The target is a carboxypeptidase from Mesangiospermae.

Target sequence: MASWSWGATLLVFLCLSECGGELITKLRGQPKNVGFKQYSGYTVTDAGHGRAFFYYFVEADSTDPLSRPLTVWFNGGPGCSSFGVGAFMENGPFQVGEKGQLLRNEFSWNLESNMLYVESPIGVGFSYSNTSTDYINWNDTRTADENLIFITNWLEEFPMYKDSDLFLVGESYAGTCTVL

Starting minibinder sequence: MFKFKPGTYYAFIRKKKGEDGNIYELKIFFVKEDGTEELLDSEDVKEEDLHSKLKEKLFIFIN

Predicted structure:
């Protein structure tokens, strides 16, 4: 039973194609001549409860991204989106210009590292559970456990990064989110 | 250029080469107000223990 459930989950995952991350060919409004790959998608953390975390992944701006570390970024505040805030207001490859266009961020962390922005826990950004009691009974221990499950499962989707030096970074306070 | 903000805790994990079985170097850092980094913890962890060790240490990051 469990093995078939796991296999059925894998088949659905493969059939939806977005389960391994979808290559972003171009963000709306991004500048031309971007030489690094970008991905977004969901990684399942608990198939039985219908839990999945949304991520935005940006390869290092390097001819050899696999030689660079992998940095996993978690915004640390309730209701703080790693994608919206971490990536687009802090250290991601682009910043939003006055006309809504995307401009290169010359201080982007992806100049030195592959960057994985994870929306955690459930209910933050696009991350979700299909089990309504999860939103009531959630706690910090579950967040830590689910973040580790996310990383493990994401690396199975991107196994070329399993041997990369790994940084796990959490922004410790939600002050940035209150500005949004 | 790659620099974490003051007040940040982060974990560093590196797979060690050439040993029997997979061993991981696990370090926990804190970035002080002056931008310097303090090493809070360092240990080599067997692959089978990595999840539980990280879970224990990542709990600190969820203030």
């Amino acid at each position: 039973m469990a093995s078939w459930s796991w296999g059925a989950t894998l088949l659905v995952f493969l059939c939806l194609s977005e389960c391994g991350g979808e290559l972003i060919t171009k963000l709306r409004g991004q500048p031309k001549n971007v030489g690094f790959k970008q991905y977004s998608g969901y990684t399942v953390t608990d198939a039985g409860h219908g839990r999945a975390f949304f991520y935005y992944f940006v390869e290092a701006d390097s001819t050899d991204p696999l030689s660079r570390p992998l940095t996993v970024w978690f915004n640390g505040g309730p209701g703080c989106s790693s994608f919206g805030v971490g990536a687009f207001m802090e250290n991601g490859p682009f910043q939003v210009g006055e006309k809504g266009q995307l401009l290169r961020n010359e201080f982007s962390w992806n100049l030195e590292s592959n960057m994985l922005y994870v929306e955690s826990p459930i209910g933050v950004g696009f991350s979700y559970s299909n089990t309504s009691t999860d939103y009531i009974n959630w706690n910090d221990t579950r967040t830590a456990d689910e973040n580790l499950i996310f990383i493990t499962n994401w690396l199975e989707e991107f196994p070329m990064y399993k041997d990369s030096d790994l940084f796990l970074v959490g922004e410790s306070y939600a002050g940035t989110c209150t500005v949004l | 250029m790659f620099k974490f903000k003051p007040g940040t805790y982060y974990a560093f994990i590196r797979k060690k080469k050439g040993e029997d079985g997979n061993i991981y170097e696990l370090k926990i850092f804190f970035v002080k107000e002056d931008g310097t980094e303090e090493l809070l913890d360092s240990e080599d962890v067997k692959e089978e223990d990595l999840h539980s060790k990280l879970k224990e240490k990542l709990f600190i990051f969820i203030n």

All structures and outcomes described here are predicted by computation, and none has been measured experimentally.

## Trial 1: K55N

Binder K55, in the helix, rests against target D145 and forms a salt bridge with it. What happens when it becomes asparagine?

The mutation is predicted to be neutral, so the starting design remains the running best. N55 hydrogen-bonds to D145 and touches target L148, which may make up for the lost charge pairing.

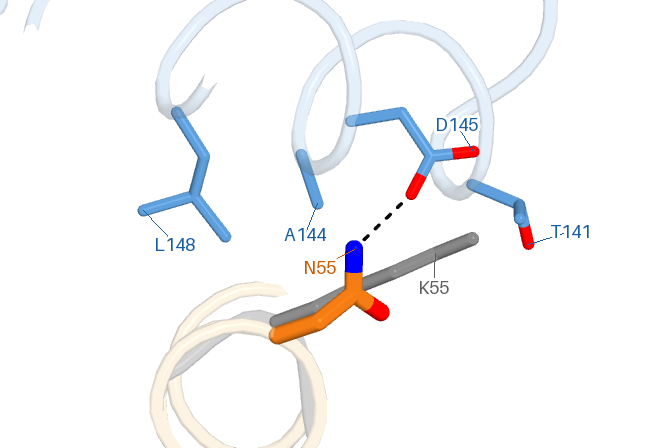
K55N near target T141, A144, D145 and L148, with the old side chain gray, the new one orange and target residues blue. In every panel, a dashed line is a polar contact in that particular model; the description keeps to bonds found in a majority of the models.

## Trial 2: F4Y

Binder loop residue F4 lies against target W109, F167 and V169. How does adding a hydroxyl with F4Y affect the design?

The modelled interface is about as good as before, and the mutation is not kept. Y4 holds on to W109 and V169 but loses F167, suggesting that this position need not reach the entire hydrophobic patch.

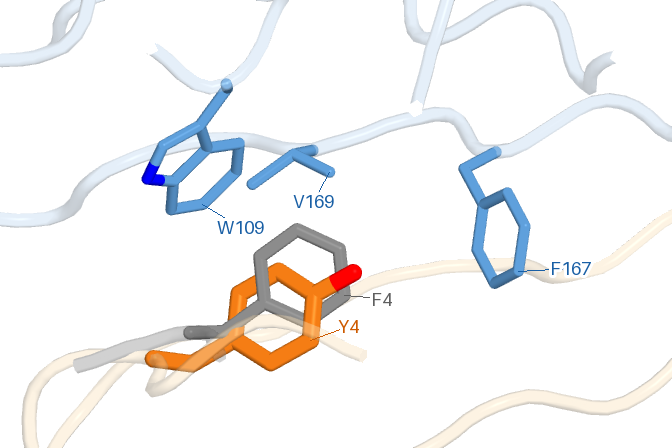
F4Y beside target W109, F167 and V169.

## Trial 3: I13V

In the binder's first strand, I13 makes a backbone hydrogen bond with target L166 and touches both L166 and L168. What follows from shortening it to valine?

The predicted effect is neutral, leaving the running best unchanged. V13 retains the hydrogen bond and the packing with L166, though it no longer reaches L168. Valine is also β-branched and suits strands, which probably helps preserve the pairing.

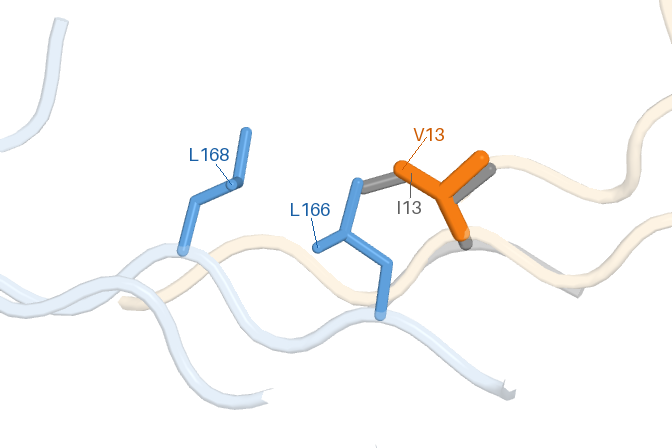
I13V with target L166 and L168.

## Trial 4: I13F

Binder I13 pairs with the backbone of target L166 and nestles against L166 and L168. How does phenylalanine fare here?

The modelled interface deteriorates sharply, and I13 stays. F13 makes the same contacts, but binder F4 loses target F167 and binder A11 loses its packing with L168, while binder F59 gains target A144. The bulky ring probably disturbs the fit along the paired strands.

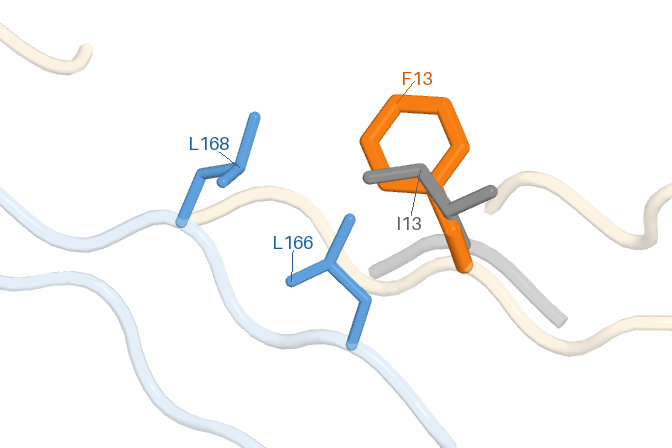
I13F with target L166 and L168.

## Trial 5: K5R

Binder loop residue K5 forms salt bridges with target E90 and E171. Does exchanging it for arginine matter?

This mutation is predicted to be neutral and is not carried forward. R5 keeps the salt bridges and also leans against E171. Either positive side chain appears to satisfy these acidic residues.

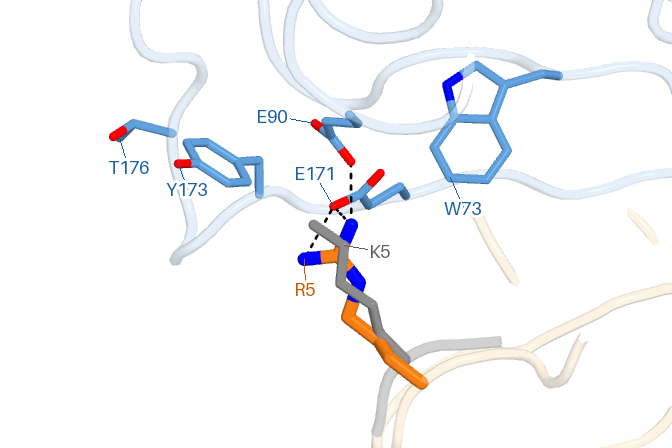
K5R among target W73, E90, E171, Y173 and T176.

## Trial 6: L54F

From the binder helix, L54 contacts target L148. What does an aromatic ring do in its place?

L54F is predicted to be deleterious and is dropped. F54 touches L148 and also reaches target L168, so the contacts alone do not explain the decline. A broad, rigid ring may fit less comfortably among these leucines.

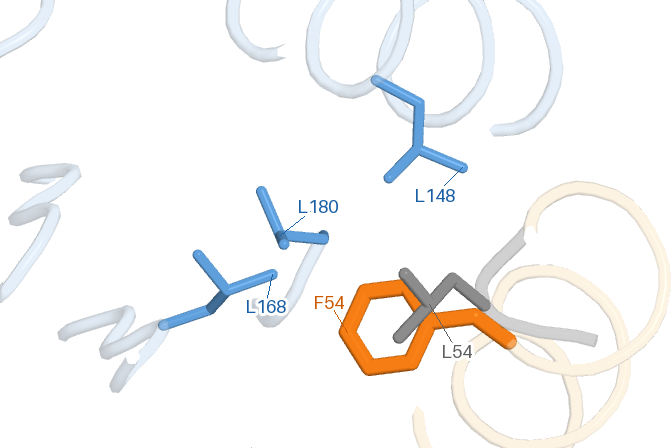
L54F near target L148, L168 and L180.

## Trial 7: L54N

Binder L54 meets target L148 in a hydrophobic contact. What is the effect of a polar asparagine there?

The modelled interface deteriorates, so leucine is retained. N54 has no consistent partner on the target, the binder settles in a different position, and binder H51 also loses L148. A short amide is probably a poor match for this nonpolar surface.

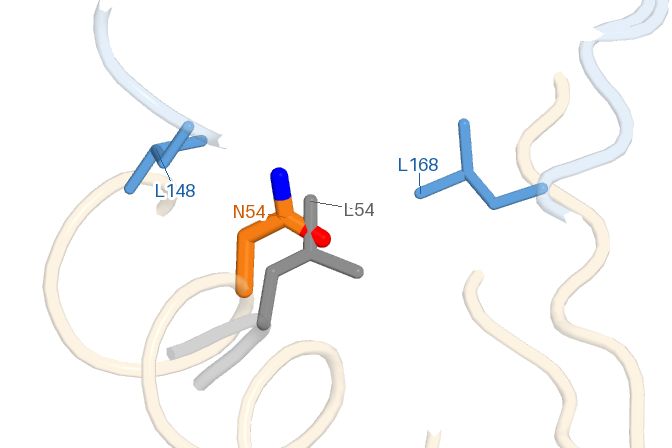
L54N near target L148 and L168.

## Trial 8: L54M

Methionine is next in place of binder L54, the neighbor of target L148. How does it compare?

The prediction is neutral, and the starting design is still the running best. M54 maintains contact with L148, although binder K55 no longer nestles against target D145. Together, the variants suggest that position 54 suits a hydrophobic, nonaromatic side chain of about leucine's size.

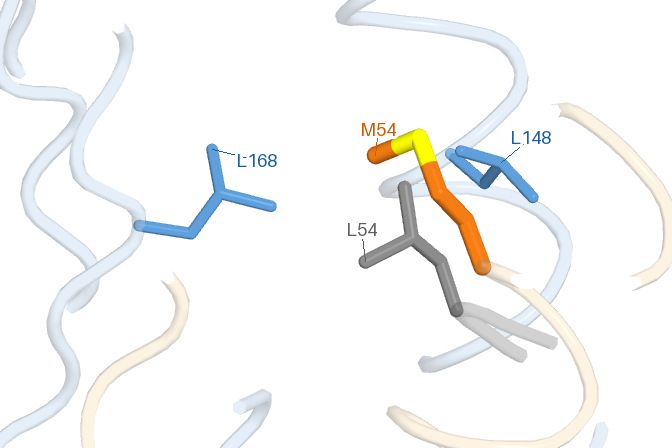
L54M near target L148 and L168.

## Trial 9: F12W

Binder F12, in the first strand, lies across target D165 and F167. What happens when it grows to tryptophan?

The mutation is predicted to be strongly deleterious and is discarded. W12 keeps F167 but loses D165, while binder K5 gains packing with target E171. The larger ring system may sit awkwardly against the target strand.

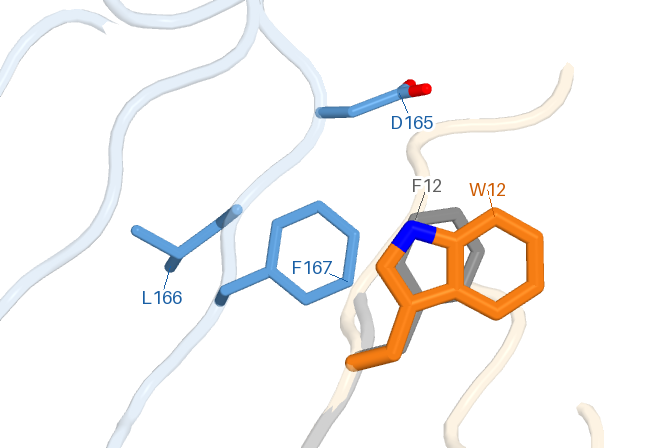
F12W alongside target D165, L166 and F167.

## Trial 10: F12M

F12M replaces the binder ring that touches target D165 and F167 with a flexible chain. How does the design respond?

The modelled interface deteriorates, and F12 remains. M12 contacts only F167. Methionine is hydrophobic, but it probably cannot reproduce the flat face that phenylalanine presents to the target's aromatic ring.

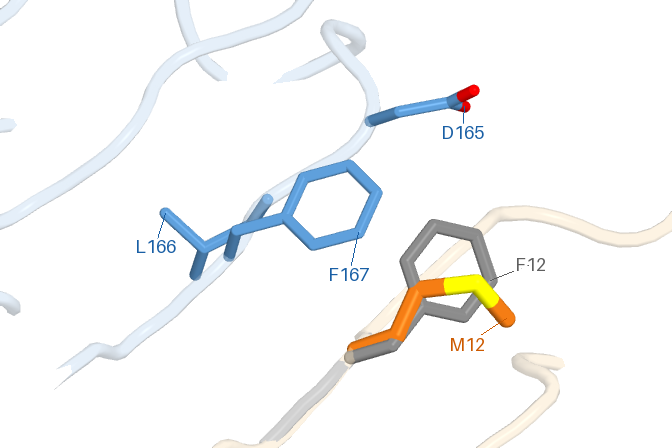
F12M alongside target D165, L166 and F167.

## Trial 11: F12L

What about branched, aliphatic leucine in place of binder F12, against target D165 and F167?

F12L is predicted to be deleterious and is not adopted. L12 likewise touches F167 alone. With larger and nonaromatic replacements both falling short, the site seems to depend on phenylalanine's particular shape as well as its hydrophobicity.

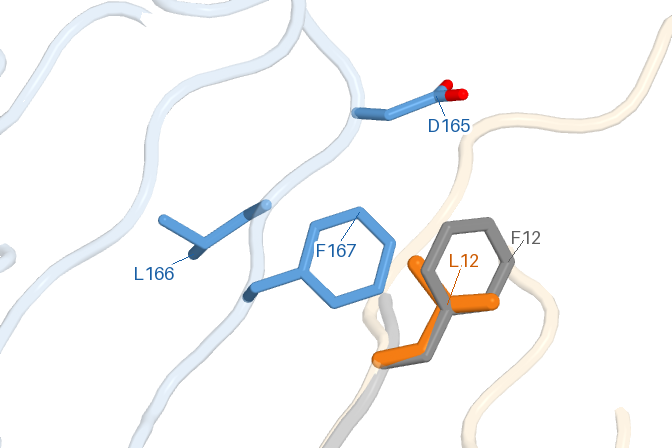
F12L alongside target D165, L166 and F167.

## Trial 12: I62L

Near the end of the binder helix, I62 touches target T143 and A144. What comes of switching to its isomer, leucine?

The modelled interface is essentially unchanged in quality, and the running best stands. L62 makes no persistent contact with the target, which suggests that the original contacts contribute little.

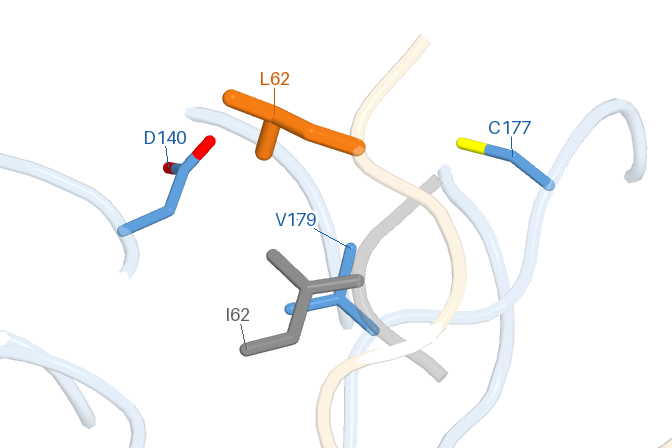
I62L with target D140, C177 and V179, the old binder overlaid on the new pose.

## Trial 13: F4I

Binder F4 spans target W109, F167 and V169. How does the smaller isoleucine perform in this loop?

The outcome is predicted to be neutral, and F4 is kept. I4 touches only W109, and binder F2 loses target E112. Phenylalanine, tyrosine and isoleucine all reach W109, so that shared contact may matter more than aromaticity at position 4.

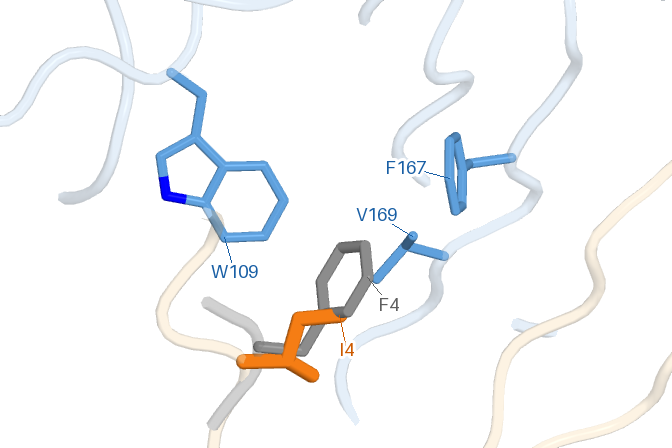
F4I beside target W109, F167 and V169.

## Trial 14: K15H

Binder K15, in the first strand, forms a salt bridge with target D163. What does histidine change?

K15H is predicted to be neutral and is set aside. H15 hydrogen-bonds to D163 instead. As at position 55, a polar partner seems sufficient for the aspartate, even without a full positive charge.

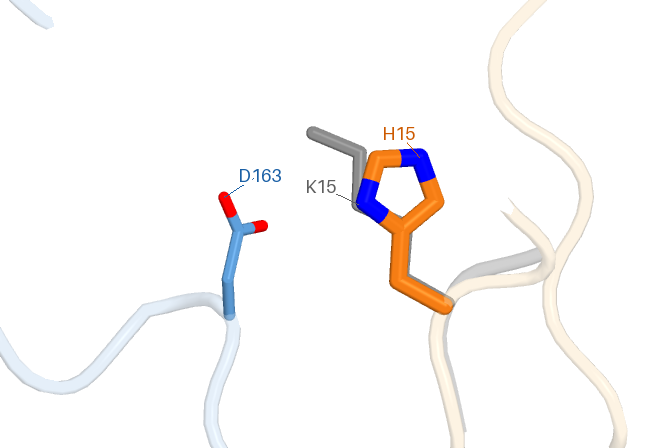
K15H with target D163.

## Trial 15: Y10R

Binder strand residue Y10 rests on target F167 and V169. What happens with arginine in this position?

The modelled interface deteriorates greatly, and Y10 is retained. The binder can no longer be placed on the target with confidence, so no new contacts can be described. A likely cause is the exchange of an aromatic ring for a charged group over a hydrophobic surface.

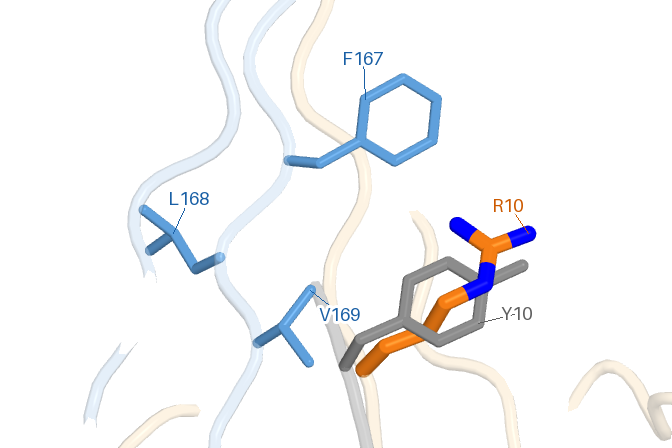
Y10R near target F167, L168 and V169.

## Trial 16: F2P

In the binder's N-terminal loop, F2 contacts target W109, E112 and S113. What is the result of substituting proline?

F2P is predicted to be beneficial, and this design becomes the running best. P2 keeps W109 and S113 and gives up E112, while binder M1 gains target F167 and binder F4 gains target T71. Proline's compact ring restricts the backbone and may settle the loop so that its neighbors reach the target.

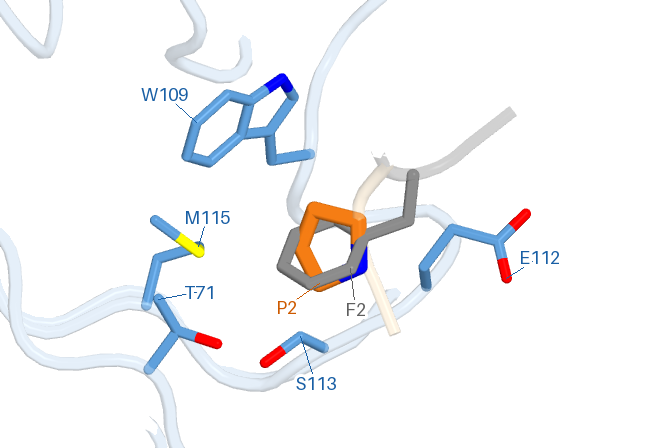
F2P among target T71, W109, E112, S113 and M115.

## Trial 17: F12W

With P2 in place, binder F12 still touches target D165 and F167. How does tryptophan fare in this background?

The modelled interface deteriorates relative to the running best, so F12 stays. This time W12 contacts both D165 and F167, but binder R14 loses its salt bridge with D165 and binder F59 loses target T141. Touching D165 is thus not enough, and the extra bulk may unsettle other parts of the interface.

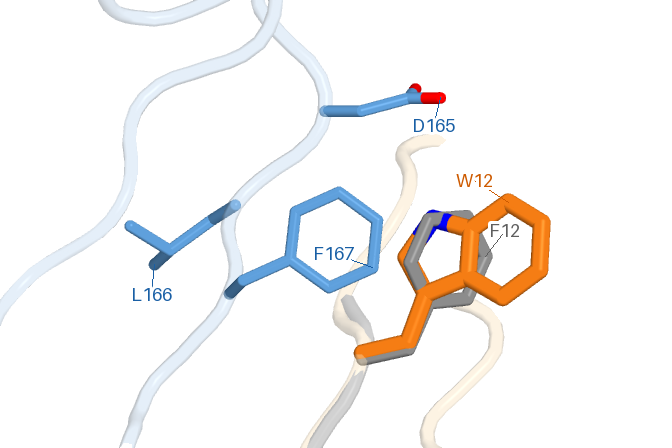
F12W alongside target D165, L166 and F167.

## Trial 18: M1P

In the running best, binder M1 touches target F167 from the tip of the loop. What does proline do here?

The modelled interface improves, and M1P is carried forward. P1 touches F167 just as methionine did, so the contacts do not account for the gain. Adjacent prolines may stiffen the terminus and hold it against the target's aromatic ring.

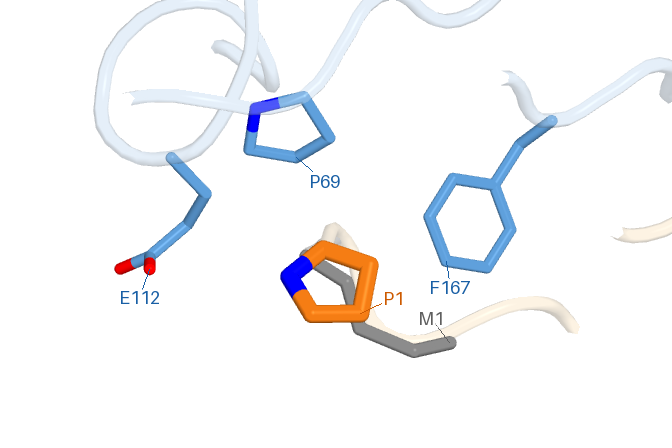
M1P near target P69, E112 and F167.

## What the predictions favor

The best design overall combines F2P and M1P. Its modelled interface is confidently predicted and greatly improved over the start.

Final sequence: PPKFKPGTYYAFIRKKKGEDGNIYELKIFFVKEDGTEELLDSEDVKEEDLHSKLKEKLFIFIN

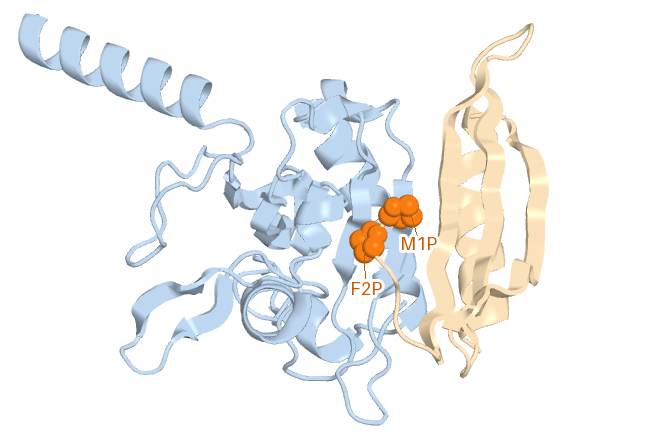
The final complex, with the target pale blue, the binder pale orange and side chains that differ from the start as orange spheres.

The predictions favor a binder strand paired with the target's strand, through backbone hydrogen bonds from binder A11 to target L168 and from binder I13 to target L166. Position 13 suits a β-branched residue, either isoleucine or valine. Binder Y10 and F12 cover target F167, with Y10 also reaching V169, and both are best left as they are.

In the binder's N-terminal loop, prolines are favored at positions 1 and 2, against target F167, W109 and S113. Position 4 accepts phenylalanine, tyrosine or isoleucine beside W109. In the binder helix, position 54 calls for leucine or methionine against target L148, while position 62 appears less important.

The polar contacts allow more choice. Lysine or arginine at binder position 5 pairs with target E90 and E171, and binder positions 15 and 55 can meet target D163 and D145 with either a salt bridge or a hydrogen bond.

The changes to avoid, according to these predictions, are arginine at binder position 10, tryptophan or an aliphatic replacement at 12, a bulky ring at 13 or 54, and a short polar side chain at 54.